# Redesigning a minibinder against a tetratricopeptide repeat protein

The target is a tetratricopeptide repeat-containing protein from Marisediminitalea, or possibly one domain of it: MNDYKVAYGYWEQSICRANRCFDQSHTLLALFYYQQAIQRSDVLLEANPASRQSIGAMLVSHHNLAELYQRNGAYRAAWQHFQAARLKMHDILQCSGELPGPLWGSRIAYTQLCLFEKQHGAYGATKSGFLNRNIPLAFQSSQQSSTH

The starting binder has 93 residues: SPSKLMVALLEFLSRAGFSGVPRISLGSFRRFMSSKIDEASKESMKEVAKAIRIVLKDPEAREILKNYGKRGEKVLKFLETALKLLEDRLEND

Here is the predicted structure of the unmutated complex.
Amino acid sequence: MNDYKVAYGYWEQSICRANRCFDQSHTLLALFYYQQAIQRSDVLLEANPASRQSIGAMLVSHHNLAELYQRNGAYRAAWQHFQAARLKMHDILQCSGELPGPLWGSRIAYTQLCLFEKQHGAYGATKSGFLNRNIPLAFQSSQQSSTH
Amino acid sequence: SPSKLMVALLEFLSRAGFSGVPRISLGSFRRFMSSKIDEASKESMKEVAKAIRIVLKDPEAREILKNYGKRGEKVLKFLETALKLLEDRLEND
């Protein structure tokens, strides 16, 4: 028996159910099936962290949920899932090194986050508003980062 | 197009697996939802109530939330609370 193949089938079931609910405009139900798909993709990543199948499952799960949020106007939630996928790829690269699967997944996750931010902006949470403000100083050339 | 009430609920629920939501009391959530409902159209309230009913009636969705443990139980209570508020407002319209 191939335990990975069985786990992948469970992930496929979740993502297909989520997509069906999304297409039916059952938004909250789709949300919970996408959350299940994310959990099942994490099981796949634990088993085979550098494989395209595991990385692809994680990316599809997060990115489709981000699209659900985006189409429904929940842009902060959408951004959080694009960011979650990018952060997971960062962790995978740190652990696995620069193997073809992780490099492929990292490029996808980064590209999708950048496309979202170009269209809708970044939605980082802060305790204080000034932490997300630009630093509008004439001397900003002395700083490495522009704003946070 | 999505209503502001649906956006508010979706943004609130997006934190269920990560932060914030488990720490928010049911009373604080009730106040948050009541405020958003006060600004919502009757059509928006019906839309969100229907969406919540679909989740609460789905055995697999309830199982998904059960598998989140205490966070899932609290999300269920948040959804039940929101539904009750919506139903009460729709009756007292």

The site is mostly helical. Target L28, L29, F32 and Y33 form a hydrophobic patch, met mainly by binder helices 3, 4 and 5. Binder helix 1 runs from that patch to a turn and helix start at target G73 to A77. All binding verdicts here are computed from predicted structures, with nothing measured.

## Design 1

R15->E changes helix 1, and the predicted effect is positive. The arginine sat close to target R76, a like charge. The glutamate instead lies against target G129, F130 and L131, and binder F12, P22 and F32 also gain contacts with that loop. Relief of repulsion and the added packing probably both help. This becomes the current lead.

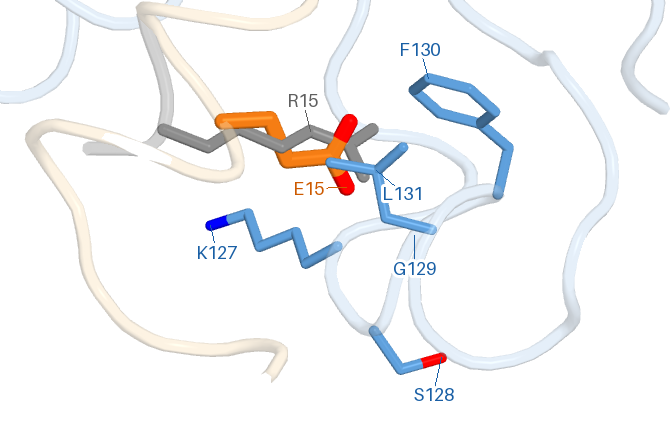
R15->E near target G129, F130 and L131, with the old binder overlaid on the new pose, the old side chain gray, the new orange and target residues blue. Dashes in these pictures mark polar contacts in a single prediction; the discussion ignores those that don't recur across predictions.

## Design 2

With L65->Y in helix 4, predicted affinity is lower than the current lead's. Both side chains touch target F32, and only a contact elsewhere, binder P22 with target L131, disappears. The contacts explain little, though tyrosine may be too bulky or polar here. Leucine stays.

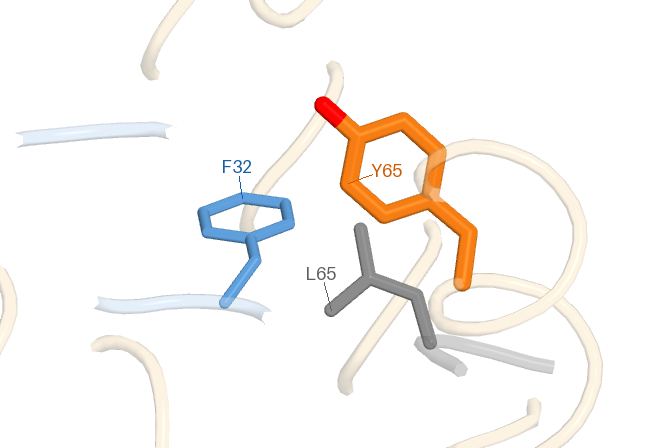
L65->Y beside target F32.

## Design 3

Next door, I64->L leaves predicted affinity about the same. Either isomer covers target F32, Y33 and Q36. Binder Y68 gains hydrogen bonds to the target backbone while binder I54 and D58 let go of target L29, perhaps an even trade. The change is not kept.

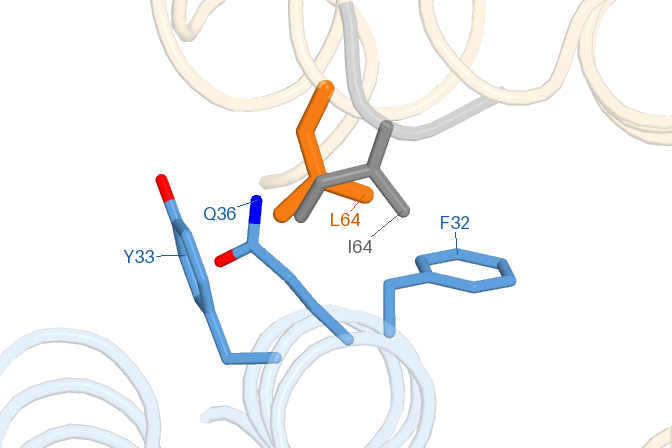
I64->L against target F32, Y33 and Q36.

## Design 4

V7->A, F18->L, S19->L and I54->E together give a better predicted binder. In helix 3, E54 preserves the packing against target H26 and L29 and adds a hydrogen bond to the histidine, which isoleucine cannot make. Binder A7 still meets target G73, and loop position 19 still has no steady partner.

L18 gives up the phenylalanine's packing on target L31, F32 and Q35 for glancing contacts. Meanwhile binder M6, F12 and L13 pick up target T27, F139 and L31, respectively, and some contact with target L131 goes. No single change can take the credit, and all four join E15 in the current lead.

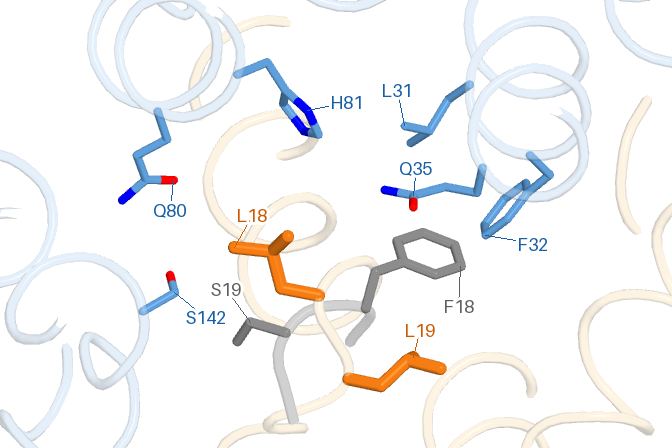
F18->L and S19->L with target L31, F32, Q35, Q80 and H81.

## Design 5

S35->E has a neutral predicted effect. Neither side chain at this helix 2 position engages the target steadily, so the added charge probably has little to act on. The current lead keeps serine.

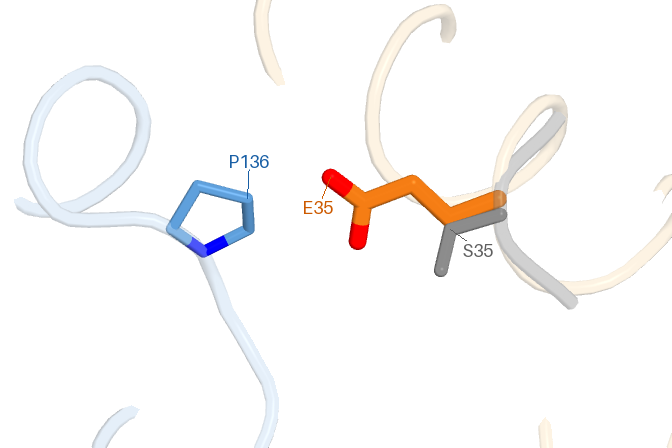
S35->E with target P136.

## Design 6

Under L9->V, E54->S, A61->I and L65->H, the modelled interface deteriorates sharply. The short S54 loses target H26, hydrogen bond included, and H65 sets a polar ring against target F32. V9 still reaches target L28, and I61 actually gains packing on target F32 and Y33. Positions 54 and 65 are plausible culprits, though neither is isolated. The set is dropped.

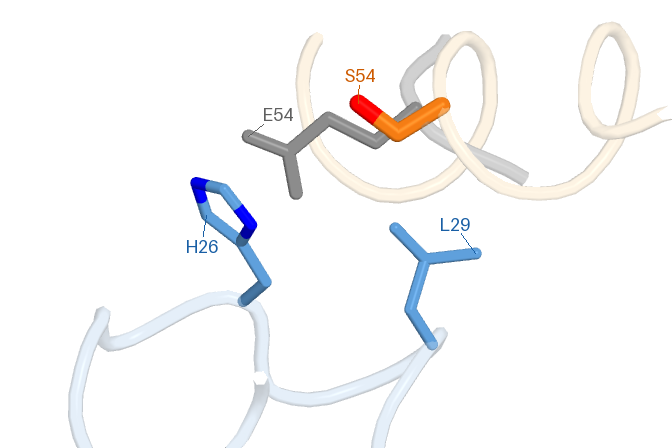
E54->S beside target H26 and L29.

## Design 7

A8->G, F12->Y, L13->V and S14->P, all in helix 1, are expected to reduce affinity greatly. Serine 14 lay against target Y69 and A77 and hydrogen-bonded to Q80; in a shifted pose, proline touches target L31 instead. Positions 12 and 13 lose their partners, while position 8 had none. Glycine and proline both tend to destabilize helices, which may underlie these losses. None is retained.

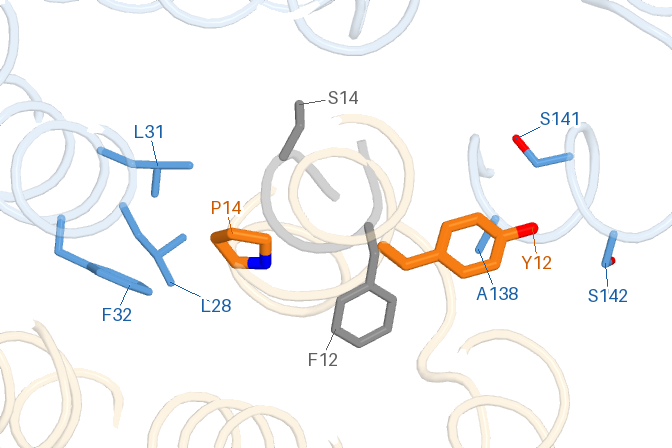
S14->P and F12->Y near target L28, L31, F32 and A138, with the old binder overlaid on the new pose.

## Design 8

Combining E11->D, E15->D, A61->E and I64->Q makes a much poorer predicted binder. E11 hydrogen-bonded to the backbone of target Y75, R76 and A77, as suits a carboxylate at a helix start. Aspartate, one carbon shorter, loses all of these bonds, and the pose moves. E61 brings charge against target L29 and F32, while Q64 bonds to target Q36 but abandons the aromatics. A new salt bridge from D15 to target R76 does not rescue the set, which is discarded.

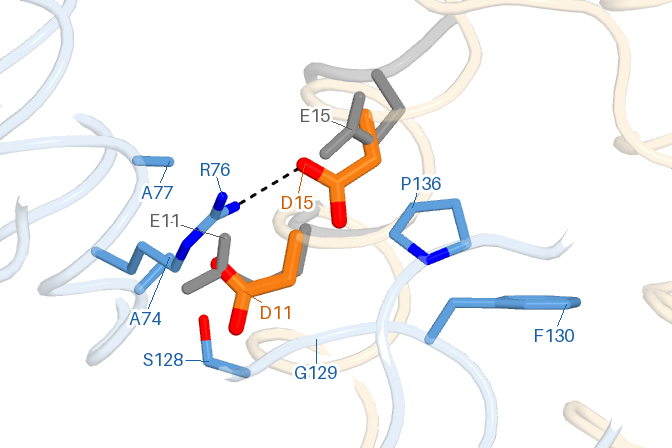
E11->D and E15->D with target A74, R76, A77 and F130.

## Design 9

P22->E leaves the modelled interface about as good as before. This loop position has no steady contact in either form. Binder F12 swaps target F139 for F130, and binder E15 gains a hydrogen bond to the backbone of target L131, without evident net benefit. Proline stays.

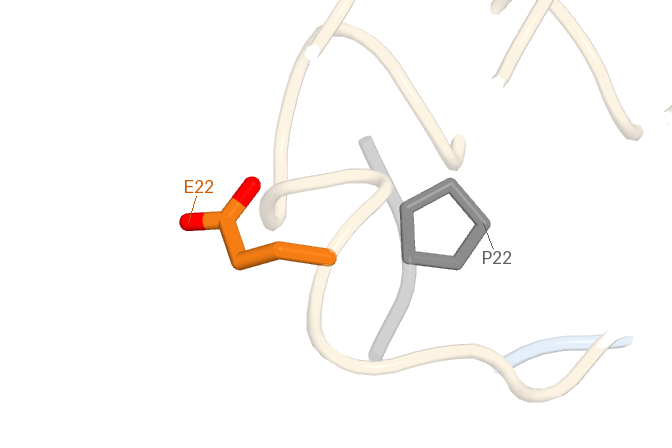
P22->E, with the old binder overlaid on the new pose and no target residue near enough to draw.

## Design 10

For A51->V, I52->Y, E54->A and I64->M, the predicted effect is strongly negative. The original residues spanned target H26, L28, L29, F32, Y33 and Q36, but the new binder cannot be placed reliably, so its contacts are unknown. Crowding near target L28 and removal of the E54 carboxylate are only guesses at a cause. The current lead stands.

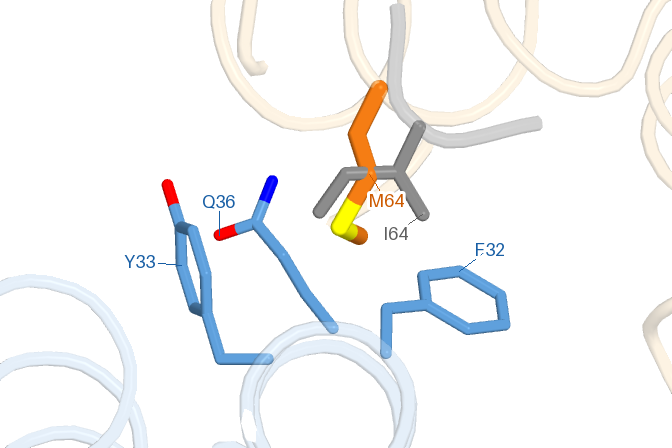
I64->M with target F32, Y33 and Q36.

## Design 11

S3->N, K36->L, A51->P and I64->M make little difference to predicted affinity. P51 still contacts target L28, and M64 holds target F32 and Y33 while losing Q36. Binder positions 3 and 36 remain peripheral. The hydrophobic patch stays covered, suggesting that methionine alone does not account for design 10. These changes are not adopted.

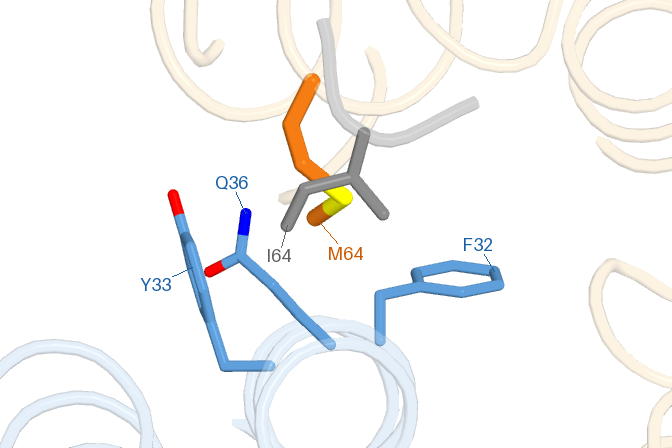
I64->M beside target F32, Y33 and Q36.

## Design 12

Predicted affinity is far lower with L9->M, F12->T, I24->M and V55->Y. The first three lose their respective contacts with target L28, F139 and P136. Valine 55 nestled among target L28, L29 and F32, whereas tyrosine reaches only the last two. The binder shifts and its E54 loses packing too. Perhaps the large ring wedges helix 3 away, though the other changes could contribute. All are dropped.

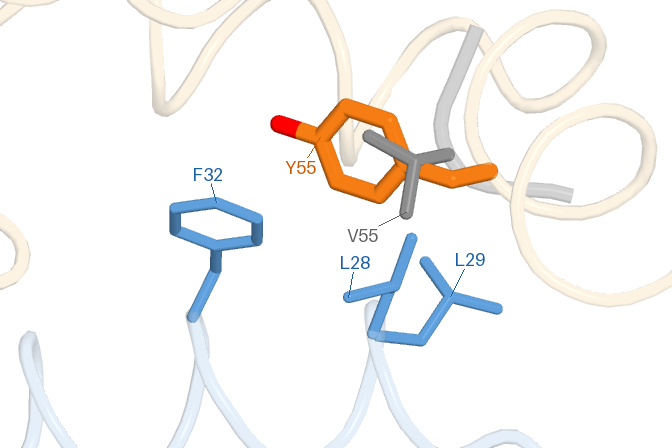
V55->Y with target L28, L29 and F32.

## Design 13

The modelled interface deteriorates with A8->L, F12->L, S14->F and E15->D. F14 touches target A77 and Q80 but lacks the serine's hydrogen bond and its contact with target Y69, and its bulk may cause the accompanying shift in pose. L12 only grazes target F130, and L8 finds no partner. D15 again pairs with target R76, yet the current lead stays ahead.

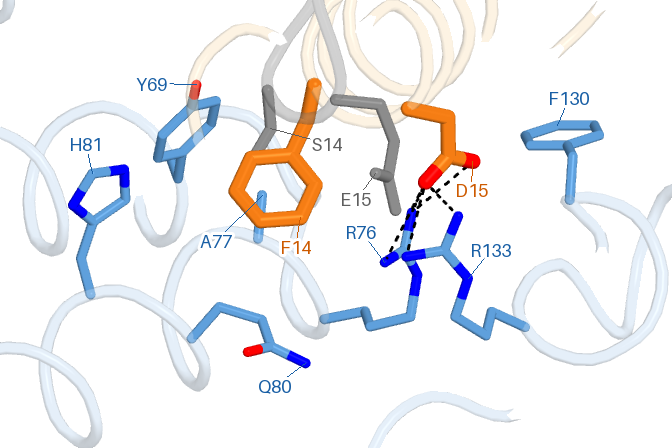
S14->F and E15->D among target Y69, R76, A77, Q80 and F130.

## Design 14

P2->Y, A7->F, L9->F and L18->H yield a far poorer predicted binder. The new aromatics still touch target N72, G73 and L28, respectively, and H18 merely brushes target Q35. However, the binder moves, and its E11 loses the backbone bonds to target Y75 and R76. Added bulk near the turn may be displacing helix 1. Nothing is carried forward.

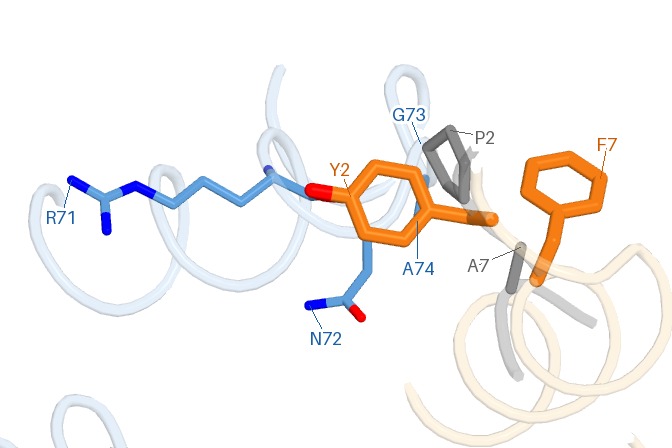
P2->Y and A7->F beside target R71, N72, G73 and A74.

## Design 15

E11->V, E15->I, G20->H and Y68->S are expected to reduce affinity substantially. V11 retains only target A74, and its side chain cannot hydrogen-bond to the helix start. I15 loses target L131, H20 and S68 have no steady partners, and the pose changes. As in design 8, losing the E11 bonds is a likely contributor. The set is rejected.

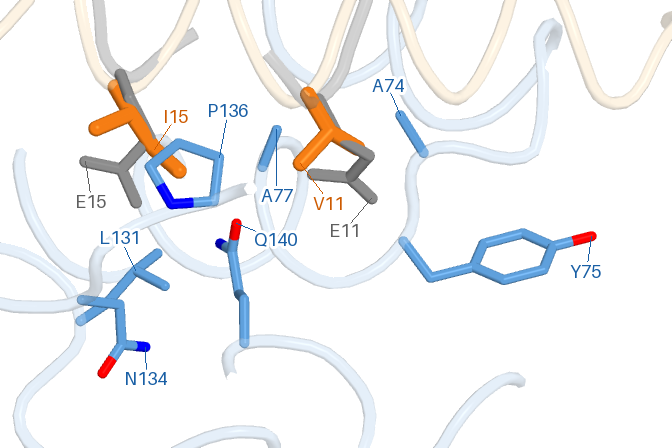
E11->V and E15->I with target A74, Y75, A77 and L131.

## Design 16

E15->L alone has a negative predicted effect. Leucine leaves target L131 and only skims Q80. Since leucine also avoids repelling target R76, glutamate seems to offer something more, perhaps a favorable charge or a better fit to the loop. E15 stays.

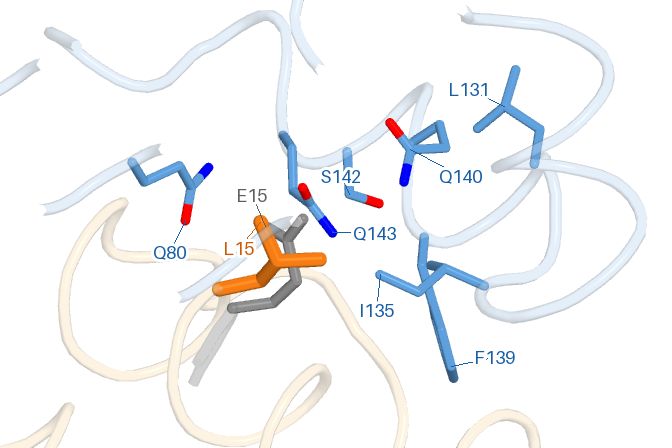
E15->L with target Q80, L131, I135 and F139.

## Design 17

With K36->R, predicted affinity is essentially unchanged. The swap preserves the charge at a helix 2 position that makes no lasting target contact either way. The current lead retains lysine.

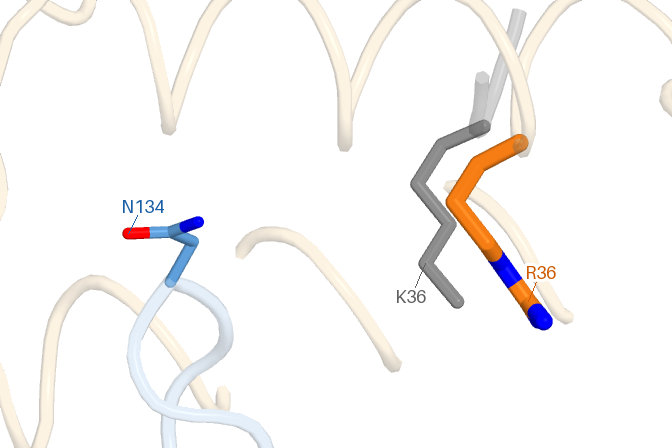
K36->R with target N134.

## Design 18

F12->Q, F32->L, E60->D and V75->D produce a comparable predicted binder. The pose shifts, and binder positions 12 and 32 release target F139 and I135. D60 keeps target Y33 and adds a salt bridge to target R17, while position 75 still only grazes target F32. Either the gains offset the losses or those peripheral contacts matter little. The current lead is kept.

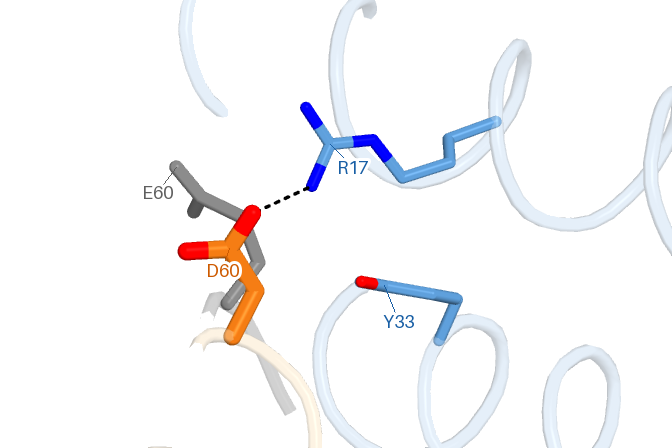
E60->D beside target R17 and Y33.

## The final design and what the target wants

The best overall is design 4, a far better predicted binder than the start, carrying V7->A, R15->E, F18->L, S19->L and I54->E in a confidently modelled interface.

Its sequence is: SPSKLMAALLEFLSEAGLLGVPRISLGSFRRFMSSKIDEASKESMKEVAKAIREVLKDPEAREILKNYGKRGEKVLKFLETALKLLEDRLEND

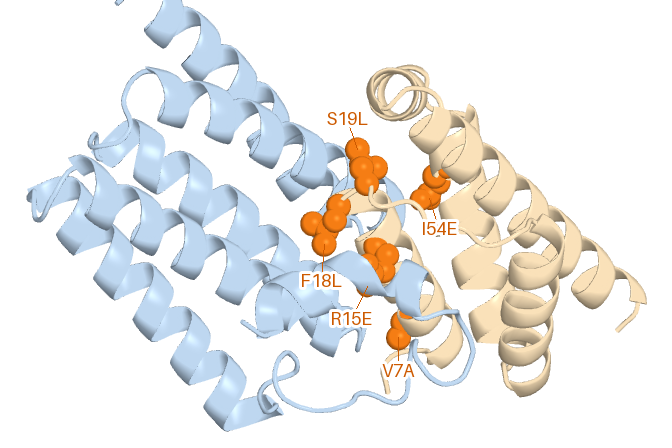
The final complex, with the target pale blue, the binder pale orange and side chains that differ from the start as orange spheres.

On binder helix 1, the predictions favor glutamate at 11, reaching the backbone of target Y75 to A77, and glutamate at 15, against target L131. Position 15 has the cleanest evidence, since glutamate beats both arginine and leucine in single changes. Small residues at 7 and 14 appear to suit the close approach to target G73 and Q80.

Over target L28, L29, F32 and Y33, the predictions favor aliphatic side chains such as binder L9, V55, I64 and L65, with leucine or methionine tolerated at 64. At the rim, binder E54 offers target H26 a hydrogen bond. Binder positions 22, 35 and 36 accept the substitutions tried.

The models argue against shortening E11, putting helix breakers in helix 1, adding large rings at binder positions 7, 14, 55 or 65, and placing polar groups over the center of the hydrophobic patch. Most of these warnings are inferred from grouped changes. A new salt bridge, as D15 shows, does not guarantee higher predicted affinity.